Interviewer: The target is a GNAT family protein from Paenibacillaceae, possibly just one domain of it: MLGQGYGREALSLLQKFAFETLNLNRLELEVYDFNERGRRCYASCGFKEEGRLRQKMFKNGKYCDVIVMSVLAEEYRANQK

The starting binder is a nanobody: QVQLQESGGGSVQAGGSLKLSCAASGRTFSIYLMGWFRQAPGQDREFVATIDRDGKTYYADSVKGRFTISRDNAKNTGYLQMNSLKPEDTAVYYCAALTSGGPGSNYLRLYWGQGTQVTVSS

Structure prediction before any mutation:
């Protein structure tokens, strides 16, 4: 299953740095609308979809949307179990 | 806004060395953390190494003593020196960065590079 997932452990490490070391309120990222596996992986790590940027990118011969996903510090702390 | 481009991948024999580079371009805000992650066929992406703005480093146990991460803040470029390579190091290596969202922002943005293939033959 190549290219699937960005690794829950890898994303957890990045979240830990953002929220525990830098003490900022939110971490966000963008993902192409057609990258369903990436979107599911981020969702499984607590990222929530909060926006869609219509036809922002031209990829593989067509325009695609960009999905904005994010996680808040309070959500991160609630999920530390 | 920010694009990460990896380079330096390739094929080497076990015991060999490679040096990966990750150049950040575009609208450059502060890069708080640069890191390297890797994904072998059939596996999830796993942590390899990170380096913060102050030069503090952290490594996965499987690469300690063999890999060295560094960064050049003036060039917005990170590096991964990989020595004593083993077939188990074969993977696509991805650069990652946590950057500020902009002046006055209270959030971070996560960026990934496109990946560069590293193949280590026995």

How does it sit?

Designer: All structures and binding effects here are computed, not measured, and numbering runs sequentially along each chain, without an antibody scheme. The binder's CDR3 runs alongside a target strand, with backbone hydrogen bonds from N106, L108 and L110 to the target's N25, R26 and E28. The binder's Y107 lies against R26 and E28, and its R109 forms salt bridges with E28 and E30.

Nearby, a largely hydrophobic helical face of the target, including L13, L14, F17 and L22, is covered by the binder's Y32, L33, F37, F47, D52, L98, L108, L110 and W112. Each trial makes substitutions in the template, meaning the best design so far.

Interviewer: What happens with Y107->A, R109->K and L110->M, all in CDR3?

Designer: Predicted binding is much weaker. No reliable pose emerges, so the new contacts are unknown. Alanine removes the ring lying on the target's R26 and E28, and methionine replaces a leucine nestled against L14 and L29, but the substitutions cannot be judged separately.

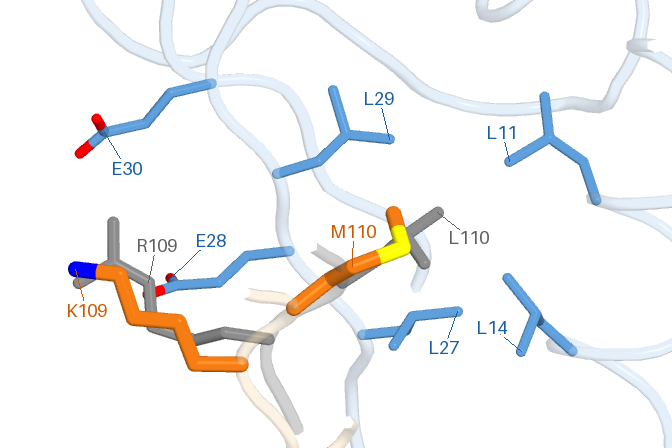
L110->M and R109->K near the target's L14, E28, L29 and E30, with old side chains gray, new ones orange and target residues blue. Throughout, dashed lines are the polar contacts of just the one model drawn; the discussion ignores those that don't recur across predictions.

Interviewer: And T50->S in CDR2, with L110->Y?

Designer: That scores far below the template, and its placement is uncertain. The binder's T50 has no consistent target contact, so I suspect position 110, where a bulky tyrosine may not fit beside the target's L14 and L29.

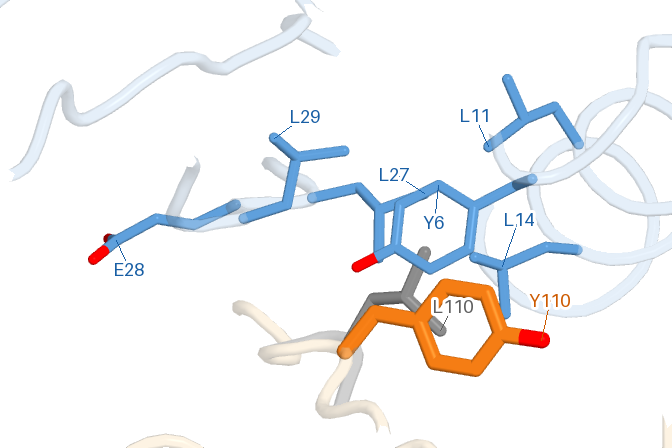
L110->Y among the target's L11, L14, L27 and L29.

Interviewer: What about L33->P in CDR1 and N106->D?

Designer: The pair is predicted to impair binding, leaving no dependable pose. Proline could distort the loop where leucine touches the target's F17, while aspartate adds a charge where the binder's backbone meets N25.

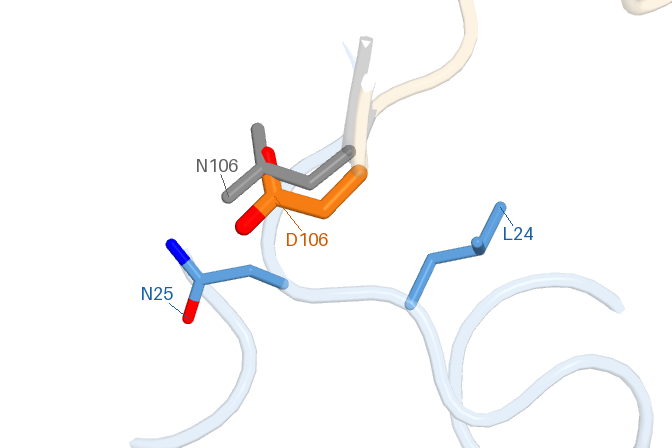
N106->D beside the target's L24 and N25.

Interviewer: How do T99->Y and P103->D fare?

Designer: The modelled interaction gets much weaker, with no clear docking position. Neither original residue steadily touches the target, so the contacts don't explain it. Perhaps they help shape CDR3.

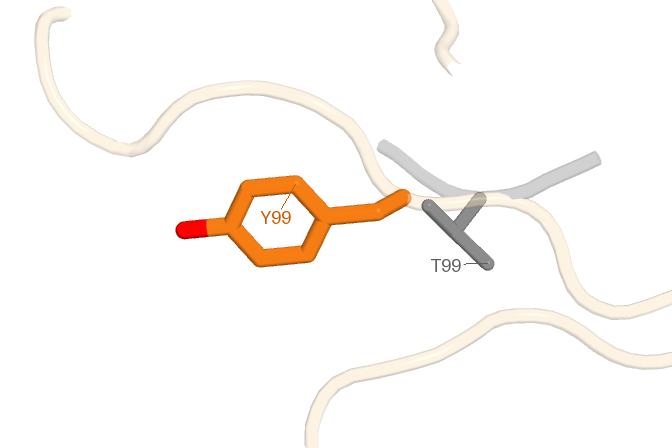
T99->Y, with no target residue close enough to draw.

Interviewer: Suppose we take N106->H and Y107->R.

Designer: This variant scores below the template. Histidine only grazes the target's L24 and N25, and the backbone bond at 106 is gone. Arginine gains a salt bridge to E28 but sits near the positive R26, which may cancel the benefit. Elsewhere, the binder's Y58 reaches F17, while its L108 leaves L22.

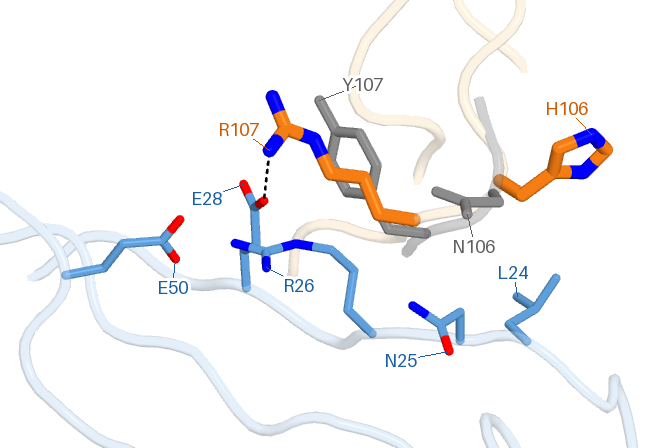
Y107->R and N106->H near the target's N25, R26 and E28.

Interviewer: What do Y32->N and L110->K do?

Designer: They are expected to reduce affinity sharply, and the pose is unresolved. The binder loses its ring against the target's L22, and a charge replaces the leucine against L14 and L29. Burying that lysine would probably be costly.

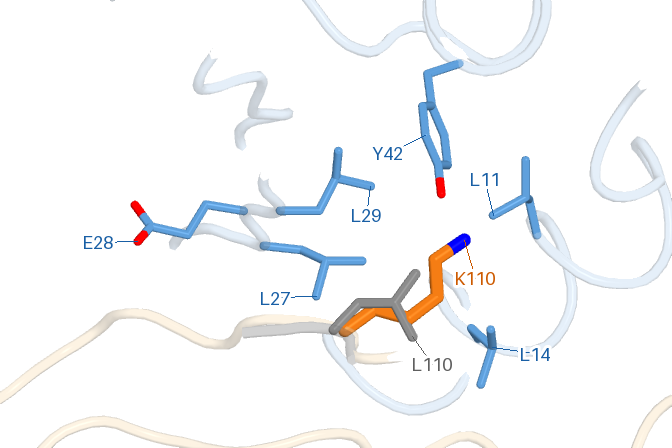
L110->K overlaid on the template's pose, near the target's L11, L14 and L29.

Interviewer: How about Y107->F with R109->K?

Designer: Predicted binding is stronger, and this becomes the template. Phenylalanine keeps the contact with the target's R26 and E28. Lysine still touches E28 but lacks arginine's salt bridges, and the binder's framework D44 gains a hydrogen bond to the backbone of the target's G7. That bond may contribute, though neither substitution can be credited alone.

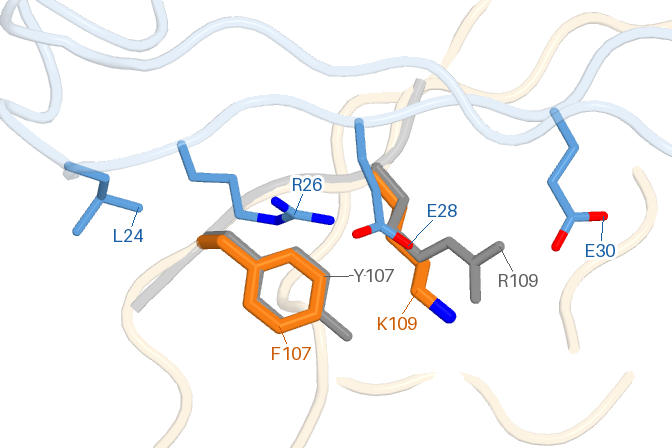
R109->K and Y107->F beside the target's R26, E28 and E30.

Interviewer: From there, what about L98->N, F107->Y and L110->Q?

Designer: The combination scores far below the new template, without a trustworthy pose. Tyrosine at 107 docks in the starting design, so the likelier cause is putting polar amides in place of leucines that cover the target's L14, F17 and L29.

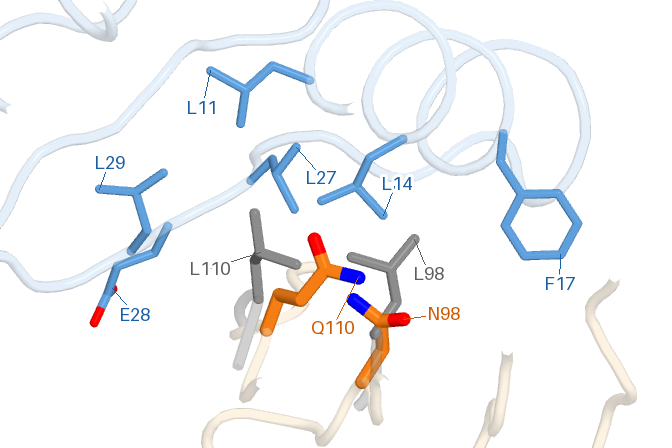
L110->Q and L98->N near the target's L14, F17 and L29.

Interviewer: And D52->L in CDR2, with F107->A?

Designer: The modelled interaction weakens greatly. Leucine touches the target's F17 just as aspartate does, but alanine reaches only R26 and loses E28. The bond from the binder's D44 to G7 also disappears. This suggests that 107 needs enough size to span both strand residues.

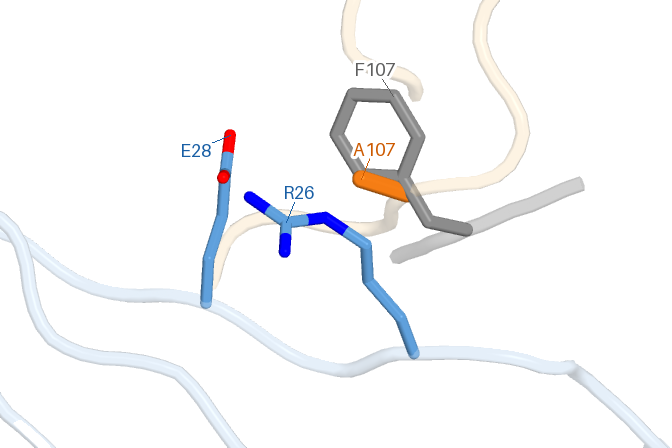
F107->A facing the target's R26 and E28.

Interviewer: What comes of Y32->D, L98->F and K109->N?

Designer: They are predicted to impair binding severely, and no convincing pose forms. Phenylalanine might crowd the target's L14 and F17, asparagine removes a positive charge beside E28, and aspartate replaces the ring on L22. This trial cannot tell those effects apart.

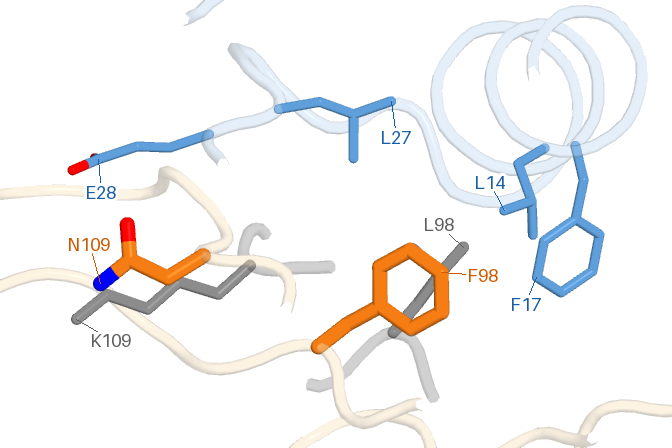
L98->F and K109->N near the target's L14, F17 and E28.

Interviewer: Consider L98->R, F107->Q and L108->P.

Designer: Predicted binding is far weaker, with no settled placement. The binder's L108 bonds through its backbone to the target's R26 and E28, and proline lacks the amide hydrogen for such pairing. Arginine also brings charge to the hydrophobic L14 and F17, and glutamine removes the ring at 107. Any of these could contribute.

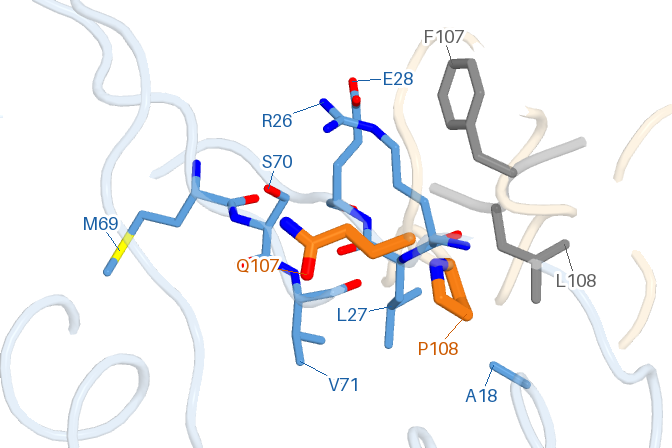
L108->P and F107->Q overlaid on the template's pose, near the target's A18, R26 and E28.

Interviewer: What about Y32->M and L33->I, both in CDR1?

Designer: These score far below the template and leave the pose undetermined. Both new residues are hydrophobic, like their would-be target partners L22 and F17, so shape may be the issue. Isoleucine branches closer to the backbone than leucine and might sit poorly.

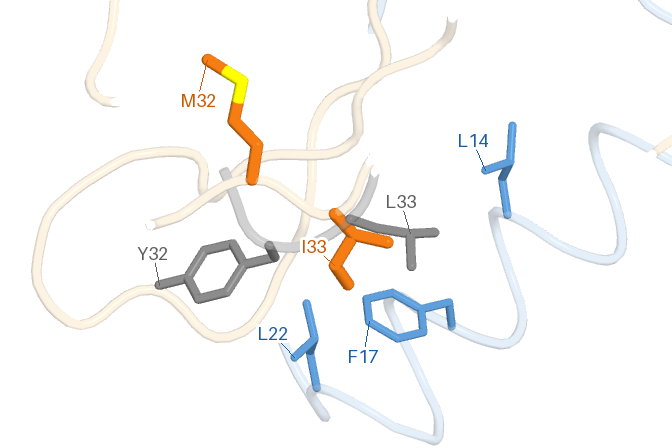
L33->I and Y32->M overlaid on the template's pose, near the target's L14, F17 and L22.

Interviewer: And L33->P, L108->I and L110->M?

Designer: Affinity is expected to fall steeply, and again the binder finds no reliable position. The leucines being replaced touch the target's F17, A18, L24, L14 and L29. Their particular shape may matter, although the proline alone could be responsible.

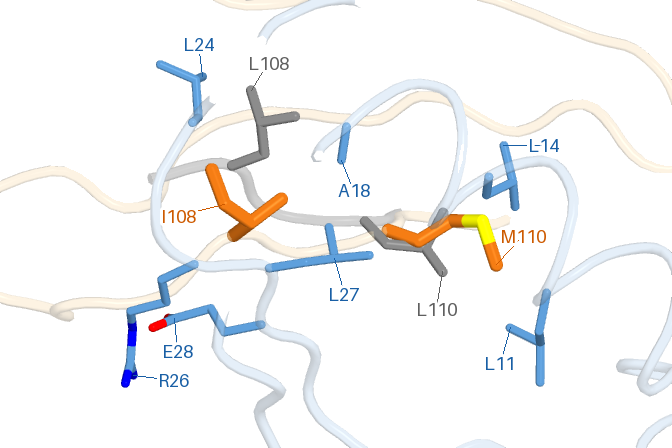
L108->I and L110->M overlaid on the template's pose, near the target's L14, A18 and L24.

Interviewer: How does Y32->F with F107->H turn out?

Designer: The modelled interaction gets much weaker. Phenylalanine maintains the contact with the target's L22, but histidine, like alanine earlier, keeps R26 and loses E28. The binder's D44 trades its bond to G7 for a salt bridge with the target's R37. The smaller ring may let the binder shift.

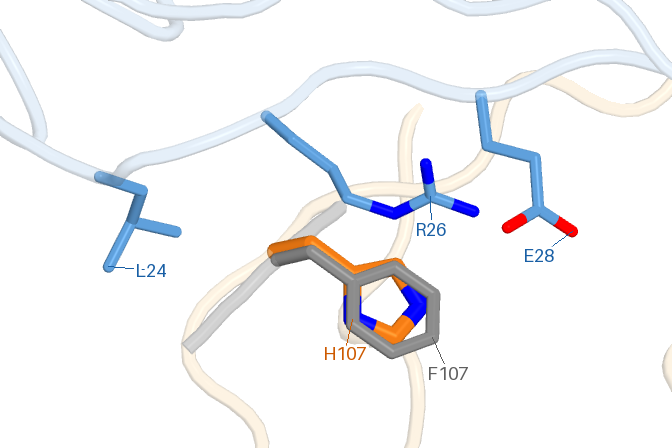
F107->H near the target's L24, R26 and E28.

Interviewer: What about Y32->D with D52->H?

Designer: That is predicted to improve binding, and it becomes the template. The new residues still touch the target's L22 and F17, respectively. The binder's N106 now rests against N25 and gains a backbone hydrogen bond to R26, which may firm up the strand pairing. Position 32 evidently needs no ring, so the earlier loss involving aspartate there more likely comes from its companion substitutions.

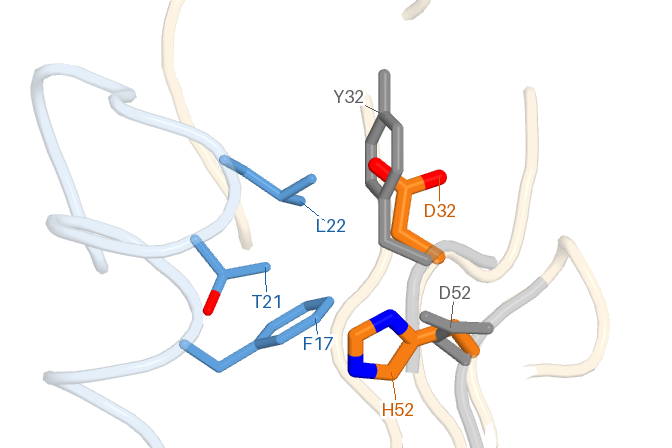
Y32->D and D52->H near the target's F17, T21 and L22.

Interviewer: And H52->D, Y58->E and F107->Y?

Designer: These are expected to enhance affinity, so they carry forward. Positions 52 and 107 regain their starting residues, still touching the target's F17 and its R26 and E28, respectively. Position 58, in CDR2, has no consistent contact before or after, so the contacts don't explain the gain.

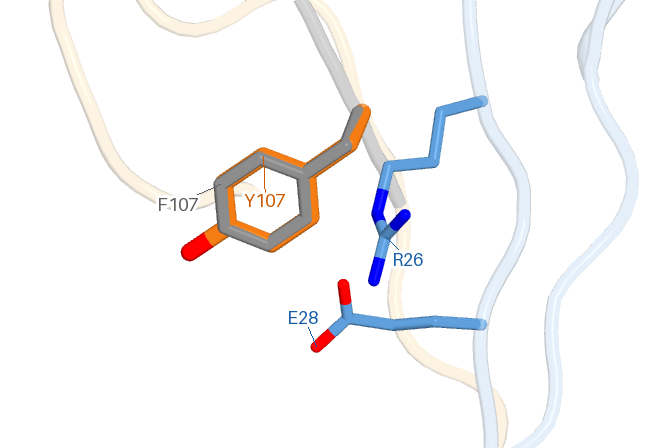
F107->Y against the target's R26 and E28.

Interviewer: Where does that leave the design?

Designer: That variant is the best overall. It scores far above the start, with a confidently predicted interface, and its net substitutions are Y32->D, Y58->E and R109->K. In this complex, the binder's K109 forms a salt bridge with the target's E30.

The final sequence is: QVQLQESGGGSVQAGGSLKLSCAASGRTFSIDLMGWFRQAPGQDREFVATIDRDGKTEYADSVKGRFTISRDNAKNTGYLQMNSLKPEDTAVYYCAALTSGGPGSNYLKLYWGQGTQVTVSS

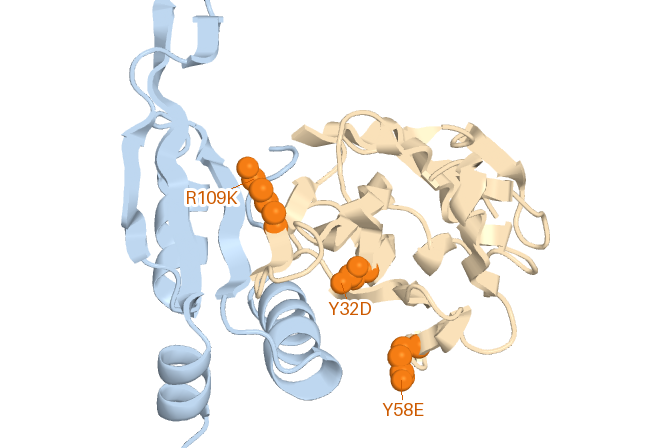
The whole final complex, with the target pale blue, the binder pale orange and side chains that differ from the start as orange spheres.

Interviewer: So what does this target want from a binder?

Designer: The predictions favor a CDR3 whose backbone at 106, 108 and 110 pairs with the target's N25, R26 and E28. They favor tyrosine or phenylalanine at 107, spanning R26 and E28, and a positive residue at 109, near E28 and E30.

They also favor leucines at the binder's 33, 98, 108 and 110, covering the target's L14, F17, A18, L24 and L29. Every variant replacing one of them scores lower, though always with other substitutions present. The binder's framework completes the interface: F37, F47 and W112 lie on the helical face, W112 bonds to the target's Y42, and D44 bonds to G7. Position 32 accepts tyrosine or aspartate, and 52 accepts aspartate or histidine.

The predictions argue against charged, polar or bulkier replacements for those leucines, proline at 33 or 108, and a small side chain at 107. Even residues away from the target, such as the binder's T99 and P103, may be costly to change.